Interviewer: The starting design is an antibody Fv against a DUF2470 domain-containing protein from Fusobacterium.

Target sequence: MKEKILNHMNSEHVESIIMYAEYYGKEKNIKTAKLVDLNDEYMVIEINGNKRINVNFIKKVTIDEIKYLLVEMSKEARNVLHPKS

Starting design: VH: DVQLQESGPSLVKPSQTLSLTCSVTGDSITSDDWSWIRKFPGNRLEYMGYVGYRGSQFYNPSLKSRISITRDTSKNQYYLDLNSVTTEDTATYYCANFGFDYWGQGTLVTVSA VL: DIVLTQSPATLSVTPGNSVSLSCRASQSVYKSLHWYQQKSHESPRLLIKAANQRLSGIPSRFSGSGSGTDFTLSINSVETEDFGMYFCQQEDIDGVTFGGGTKLEIK

Computed backbone of the complex, before any changes:
């Protein structure tokens, strides 16, 4: 279950992982990002191959609910980082 | 305001490639992810996939062998190519942004011999 | 694969009466369930996001409720402009799916 989420996010949603690090993690100059671990409290993102950060989830959820929360967090990050005119 | 407009042929023959363009005005396509959705006769909606603001793609697994979604940032356009169409691909095709709060008007594409 | 089943397929109502539209998911989707209206020859219009969050500009007679597998769109005192198709939609990291729709029509 955790491994399925990690693999899917890293293969299909790299742009979201970058946004999580940028918006929630307050990181800059991100060229690459990889989701390396998660639990019911936070995810661990490796940035640029050399730095790991923890990004807290925005609400308390179960492991089974994380896959929906990741979409919600992606939408929030996008609205702030790339606002519409 | 952001506006999206689909363009392309209204009739495509079986086995050909269906190619559509979405023209975006009011914002740069580098500021969002851009999706294609289609509605079949009988009102069933199907999400087809997107092209991301950094150029990556996601495709519905049911279409993955036949679909390509690309973009041209200099023209502020993104594109759908659906290969090897059959009559079952007859639908109204919509472009839309990531959050589905901006949609094009839709374009009907009929696949018929 | 998540299946969204909407019921009823068609709902006939006299303007002024209230209705409830059902969307049931084949597995829990948490609150990641959204509602759209589509009138004839128009594009879908997002009404409610995340089960119960009405978008700005949507009349207060529309409300959403539910979580997990059972979701409801309520329309209090239906107006003639409300007739059309209503779709639910879910999304997770694996993709996006839509329900089959409910047609709201005048009785």
């Amino acid at each position: 279950m955790k491994e399925k989420i990690l693999n899917h996010m890293n293969s299909e949603h790299v742009e979201s992982i970058i946004m999580y690090a940028e918006y929630y993690g307050k990181e800059k100059n991100i060229k690459t990002a990889k989701l390396v671990d998660l639990n019911d409290e936070y995810m661990v993102i490796e940035i640029n191959g050399n730095k790991r950060i923890n990004v807290n989830f925005i609400k308390k959820v179960t492991i089974d609910e994380i896959k929906y929360l990741l979409v919600e967090m992606s939408k929030e990050a996008r609205n702030v980082l790339h606002p519409k005119s | 305001d952001v506006q999206l407009q689909e363009s392309g042929p209204s009739l495509v023959k079986p086995s050909q490639t269906l190619s559509l363009t979405c023209s975006v005005t009011g914002d740069s396509i580098t500021s969002d992810d851009w999706s294609w959705i289609r509605k079949f006769p009988g009102n069933r909606l199907e999400y087809m996939g997107y092209v991301g603001y950094r150029g990556s793609q996601f495709y519905n697994p049911s279409l993955k062998s036949r679909i390509s979604i690309t973009r041209d940032t200099s023209k502020n356009q993104y594109y759908l190519d659906l290969n090897s169409v059959t009559t079952e691909d007859t639908a109204t095709y919509y472009c839309a942004n990531f959050g589905f709060d901006y949609w094009g008007q839709g374009t009907l594409v009929t696949v018929s011999a | 694969d998540i299946v969204l089943t909407q019921s009823p397929a068609t709902l006939s109502v006299t303007p002024g009466n209230s209705v409830s539209l059902s969307c049931r998911a084949s597995q829990s989707v948490y609150k990641s369930l959204h509602w759209y209206q589509q009138k004839s020859h128009e594009s879908p219009r997002l009404l409610i996001k995340a089960a119960n969050q009405r978008l700005s500009g949507i009349p207060s007679r529309f409300s959403g409720s539910g979580s997990g597998t059972d979701f409801t769109l309520s329309i209090n005192s239906v107006e003639t402009e409300d007739f059309g198709m209503y779709f639910c939609q879910q999304e997770d990291i694996d993709g996006v799916t839509f329900g089959g729709g409910t047609k709201l029509e005048i009785k």

How does it sit?

Designer: All structures and outcomes here are computed, not measured. Numbering runs sequentially along each chain. The site is mostly helical. Heavy-chain CDR-H2 gathers around target Glu15, while heavy-chain Asp32 and Asp33 form salt bridges with target Lys84 and Arg78. Light-chain CDR-L1 lies against target Tyr68, and CDR-L3 reaches target His8, Lys67 and Lys75. This design is our first reference, the best so far, against which a step is judged.

Interviewer: Suppose we swap in heavy-chain F98L. Is that an upgrade for binding?

Designer: More of a wash, by prediction. Phe98 in CDR-H3 rests on target Ser74, Lys75 and Arg78, whereas the smaller leucine finds no lasting contact. The contacts don't explain why that costs so little. We keep Phe98.

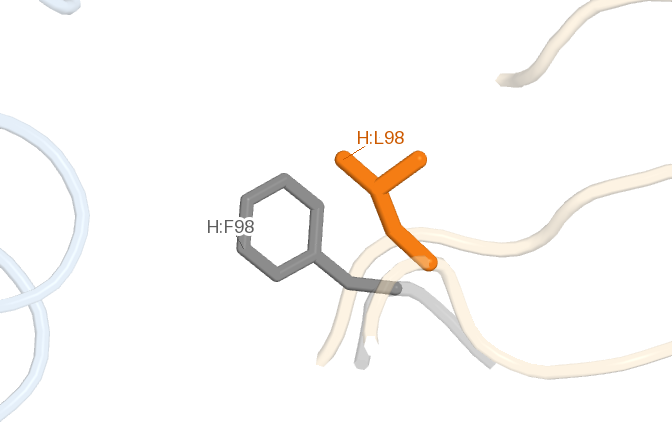
Heavy-chain F98L, with the old binder overlaid on the new pose and no target residue near enough to draw; close-ups show old side chains gray, new ones orange and target residues blue. Throughout, dashed lines are the polar contacts of just the one model drawn; the text counts only contacts that most of the models share.

Interviewer: If light-chain D92N is the only difference, does binding stay the same?

Designer: No, it is predicted to increase, and this becomes the reference. Asparagine keeps the CDR-L3 packing against target Lys67 and Tyr68. It gives up the salt bridge to Lys67, but light-chain Asp94 takes that over, so perhaps one acid there is enough.

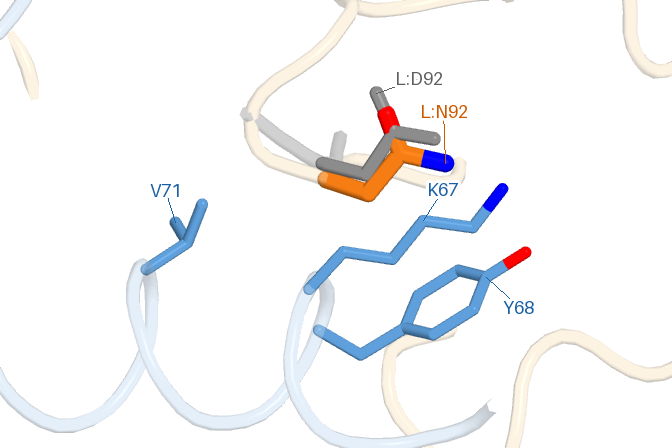
Light-chain D92N with target Lys67, Tyr68 and Val71.

Interviewer: Are heavy-chain G99T and Y102F together beneficial?

Designer: They are inconsequential in the model, so neither stays. In CDR-H3, Thr99 leans on target Lys75, which glycine only grazed, while Phe102 largely loses tyrosine's contact with target Lys84. Heavy-chain Asp27 gains a salt bridge to that lysine. These changes may offset one another.

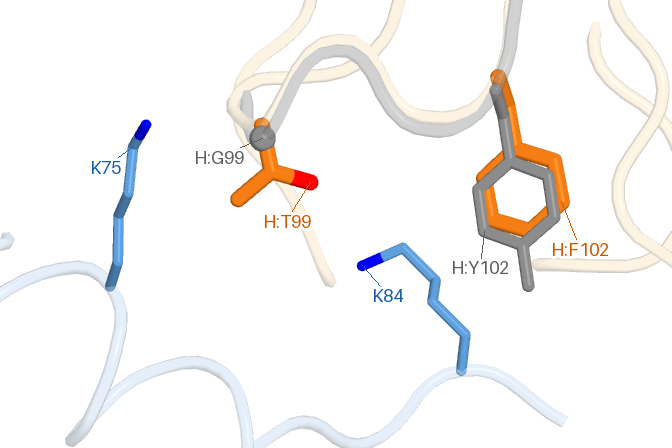
Heavy-chain G99T and Y102F with target Lys75 and Lys84.

Interviewer: Gain, loss or no change from light-chain Y30F?

Designer: A predicted gain, and the new reference. Without its hydroxyl, this CDR-L1 ring trades target Lys59 and Val61 for Asp64, while staying against Glu65 and Tyr68. The less polar ring may settle better along that helix, even though heavy-chain Lys64 loses its salt bridge to target Glu12.

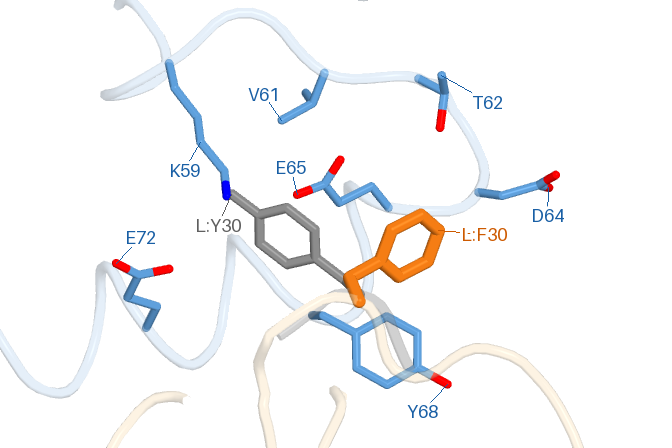
Light-chain Y30F with target Lys59, Val61, Asp64, Glu65 and Tyr68.

Interviewer: Tell me if light-chain E91Q compromises binding.

Designer: Yes, predicted binding is severely compromised, and the reference stands. Glu91 in CDR-L3 touches target Val71 and forms a salt bridge with Lys75. Glutamine removes the charge, which may matter in this design, but the model cannot place the variant reliably, so its contacts offer no explanation.

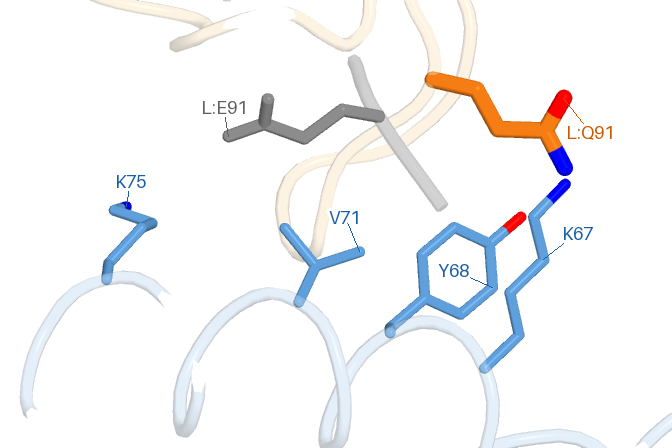
Light-chain E91Q with target Lys67, Tyr68, Val71 and Lys75.

Interviewer: Does heavy-chain S31R make a better or a worse binder?

Designer: Neither; computed binding stays comparable. Ser31 in CDR-H1 just brushes target His82 and Lys84. The longer arginine lies against His82, and the bridge from heavy-chain Lys64 to target Glu12 returns, without evident benefit. Serine stays.

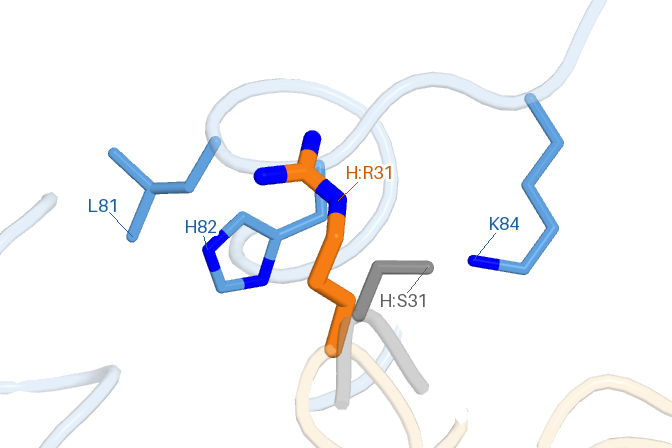
Heavy-chain S31R with target Leu81, His82 and Lys84.

Interviewer: Would light-chain E91L be an upgrade?

Designer: No, a predicted downgrade, so we drop it. Leucine still meets target Val71 but offers Lys75 no polar partner, a plausible cause. Light-chain Ile2 also leaves target Tyr68 and heavy-chain Phe98 leaves target Ser74, despite new heavy-chain packing on target His82 and Lys84.

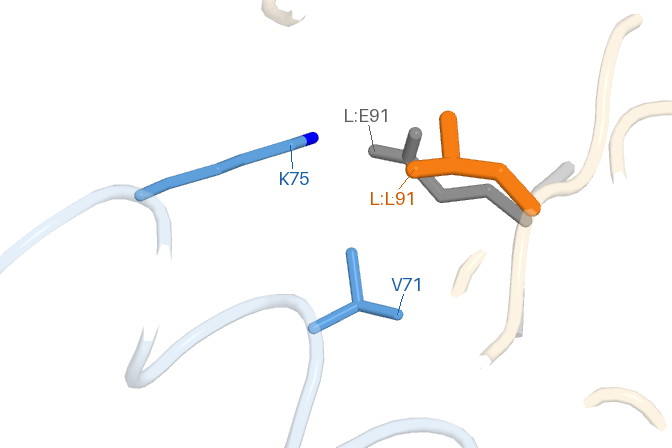
Light-chain E91L with target Val71 and Lys75.

Interviewer: With light-chain Q90F alone, does binding remain the same?

Designer: Yes, about the same is expected, and Gln90 stays. The new CDR-L3 ring presses on target Tyr68, which glutamine hardly reached. However, light-chain Ile2 and Ser28 lose their contacts with that tyrosine, so it looks like an exchange.

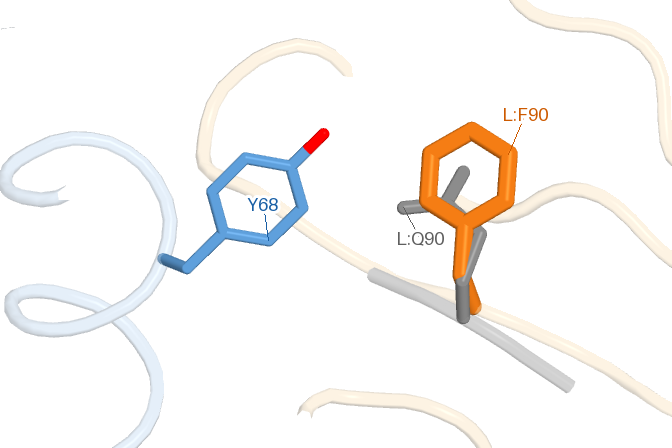
Light-chain Q90F with target Tyr68.

Interviewer: Can heavy-chain S31H with light-chain D94F be regarded as beneficial?

Designer: Yes, the pair is predicted to help, and both enter the reference. His31 settles against target His82. Phe94 in CDR-L3 replaces a salt bridge to target Lys67 with packing on Lys4, His8 and Lys67, where the histidine ring and the lysines' hydrocarbon stems could suit an aromatic group. Heavy-chain contacts with target Glu12, His13 and Glu15 also appear, while light-chain Asn92 loses a hydrogen bond to target Tyr68. This step cannot divide the credit between the mutations.

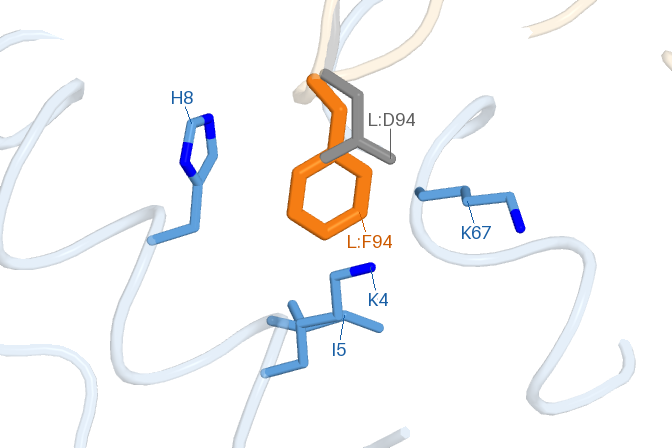
Light-chain D94F with target Lys4, Ile5, His8 and Lys67.

Interviewer: Heavy-chain G55L: gain, loss or no change?

Designer: No real change in the prediction, so Gly55 stays. Its CDR-H2 backbone hydrogen-bonds to target Glu15, while leucine holds no consistent contact. Neighbouring contacts loosen too, but hydrogen bonds from heavy-chain Tyr50 to the target Glu12 backbone and from light-chain Asn92 to target Tyr68 may compensate.

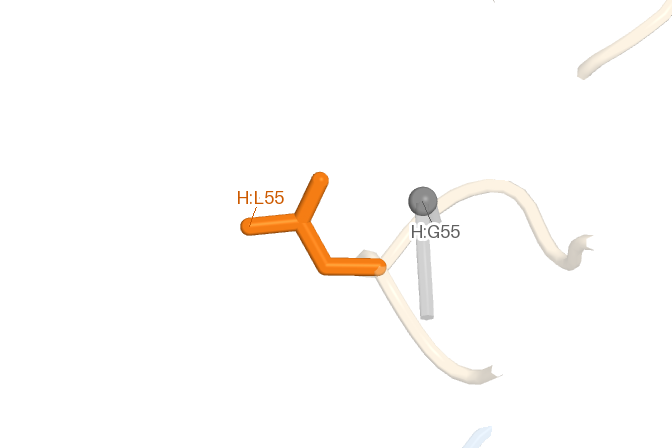
Heavy-chain G55L, with the old binder overlaid on the new pose and no target residue near enough to draw.

Interviewer: Does heavy-chain Y102D compromise binding?

Designer: No, modelled binding is intact, though no better, and we keep tyrosine. Packing on target Lys84 gives way to salt bridges from heavy-chain Asp102 and Asp101, while heavy-chain Asp32 and Val2 let go of it. The lysine seems simply to switch partners.

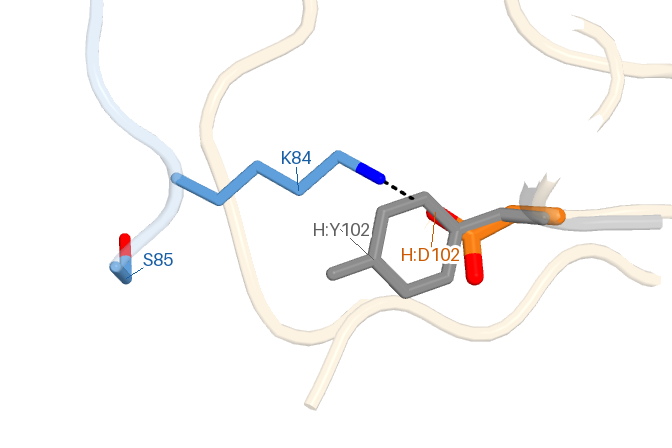
Heavy-chain Y102D with target Lys84 and Ser85.

Interviewer: Is the binder better or worse with heavy-chain N97S?

Designer: Neither, by prediction, and the reference is unchanged. Both residues only skim target Lys84 from CDR-H3, so little is probably at stake. Heavy-chain Tyr53 loses a backbone hydrogen bond to target Glu15 at no apparent cost.

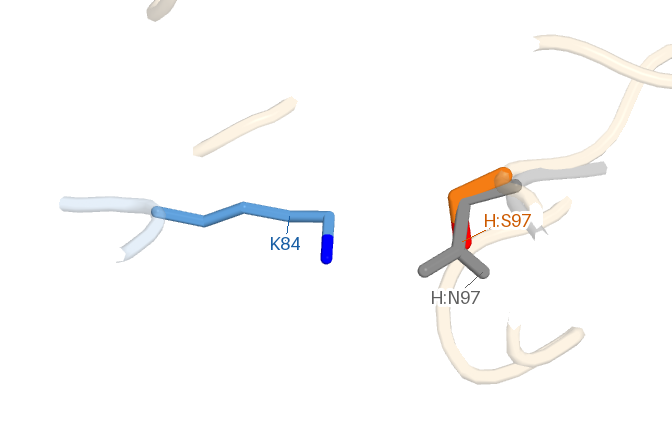
Heavy-chain N97S with target Lys84.

Interviewer: Suppose we make light-chain I93L. An upgrade?

Designer: No, a computed downgrade, so Ile93 stays. This CDR-L3 side chain nestles among target Ile5, His8, Met9, Lys67 and Leu70. Leucine keeps the backbone hydrogen bonds to target His8, His13 and Lys67, but exchanges packing on Ile5 and His8 for Val71. The two are equal in size, so isoleucine's branching nearer the backbone probably fits better.

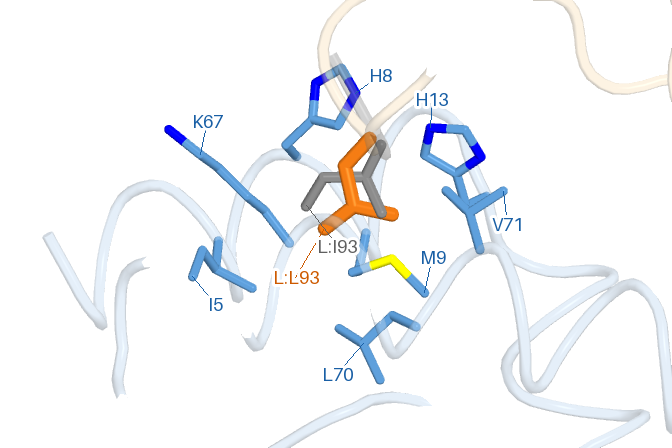
Light-chain I93L with target Ile5, His8, Met9, Leu70 and Val71.

Interviewer: If heavy-chain H31T is the sole difference, does binding stay the same?

Designer: Yes, it is predicted to stay level, and His31 remains. Threonine gives up the packing on target His82 and only brushes that area. As arginine made little difference here either, the earlier paired gain probably owes more to light-chain Phe94.

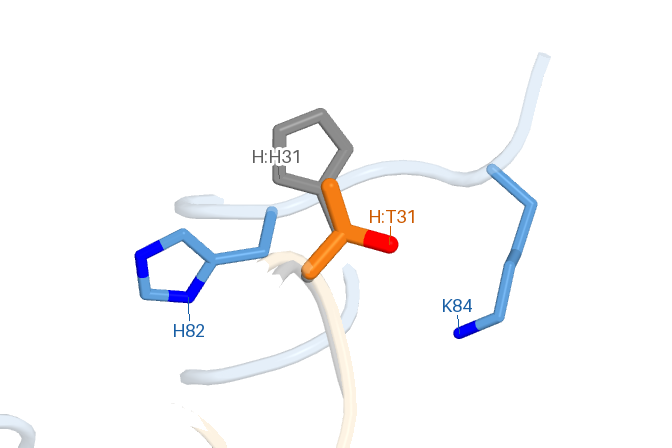
Heavy-chain H31T with target His82 and Lys84.

Interviewer: Is light-chain E91Q beneficial on the present reference?

Designer: Yes, it is predicted to be beneficial, and we carry it forward. Gln91 stays against target Val71 and holds Lys75 by a hydrogen bond in place of the salt bridge. Heavy-chain Phe98 now reaches target Val71, and light-chain Asn92 regains its bond to target Tyr68. The same mutation fared far worse before heavy-chain His31 and light-chain Phe94 arrived. Perhaps Phe94 steadies the loop enough for a neutral partner to serve, but the contacts don't establish that.

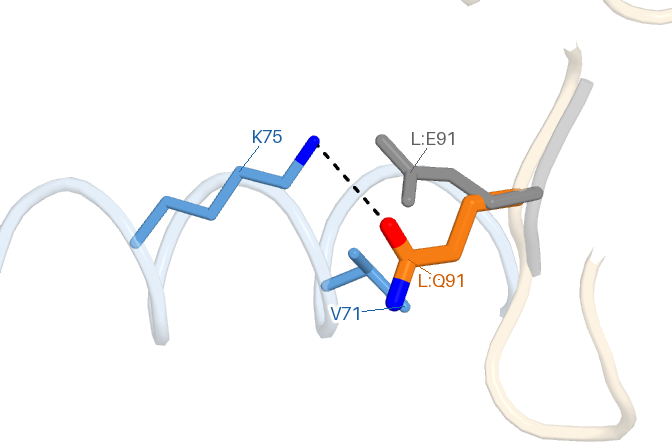
Light-chain E91Q with target Val71 and Lys75.

Interviewer: Gain, loss or no change from heavy-chain S56G with light-chain F94V?

Designer: A large predicted loss, and both are discarded. Gly56 in CDR-H2 keeps the backbone bond to target Glu15 but loses serine's side-chain hydrogen bond and packing, and heavy-chain Tyr53 loses a bond there too. Val94 scarcely reaches target His8, where phenylalanine covered Lys4, His8 and Lys67. Either mutation, or both, could be responsible.

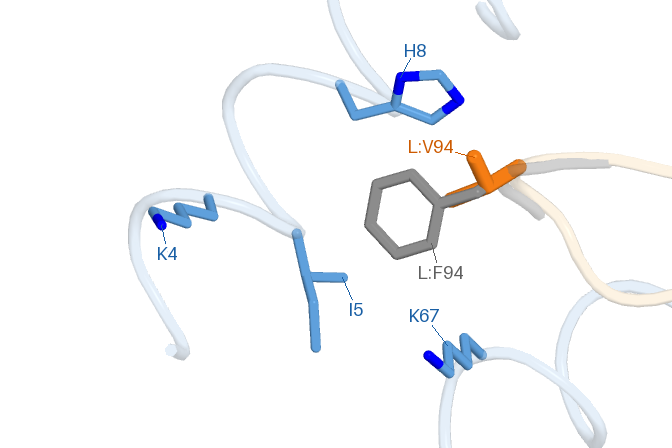
Light-chain F94V with target Lys4, Ile5, His8 and Lys67.

Interviewer: Tell me if light-chain S28D with F94S compromises binding.

Designer: Yes, heavily in the prediction, so the reference holds. Ser28 in CDR-L1 had only a glancing contact with target Tyr68, while Phe94 had broad packing that serine is too small to reproduce. Losing the ring is a plausible cause, but no dependable pose emerges, and the added charge at Asp28 could also matter.

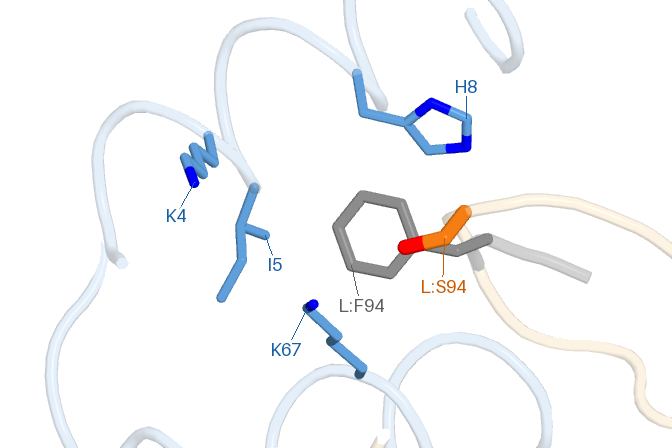
Light-chain F94S with target Lys4, Ile5, His8 and Lys67.

Interviewer: Which design is best overall?

Designer: The one with heavy-chain S31H and light-chain Y30F, E91Q, D92N and D94F. It is predicted to bind far better than the start, with a confidently modelled interface.

Final design: VH: DVQLQESGPSLVKPSQTLSLTCSVTGDSITHDDWSWIRKFPGNRLEYMGYVGYRGSQFYNPSLKSRISITRDTSKNQYYLDLNSVTTEDTATYYCANFGFDYWGQGTLVTVSA VL: DIVLTQSPATLSVTPGNSVSLSCRASQSVFKSLHWYQQKSHESPRLLIKAANQRLSGIPSRFSGSGSGTDFTLSINSVETEDFGMYFCQQQNIFGVTFGGGTKLEIK

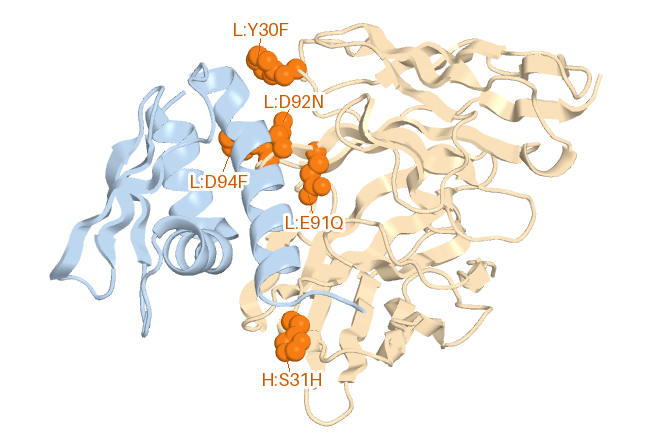
The final complex, with the target pale blue, the binder pale orange and side chains that differ from the start as orange spheres.

Interviewer: So what does this target want from a binder?

Designer: The predictions favor close, uncharged packing from the light chain. That means Ile93 among target Ile5, His8, Met9 and Leu70, Phe30 beside target Tyr68, and probably an aromatic ring at position 94 against target Lys4, His8 and Lys67. They favor neutral asparagine at light-chain 92 and a polar partner for target Lys75 at 91, with glutamine preferred only once heavy-chain His31 and light-chain Phe94 are present.

On the heavy chain, the favored design keeps CDR-H2, including Ser56, hydrogen-bonded to target Glu15, and Asp32 and Asp33 paired with target Lys84 and Arg78, though those acids are never mutated here. Heavy-chain positions 31, 55, 97, 98 and 102 tolerate the substitutions tried, with no clear gain when changed alone.

The predictions argue against leucine at light-chain 91 or 93. They also caution against small residues at light-chain 94, although both such variants carry a second mutation.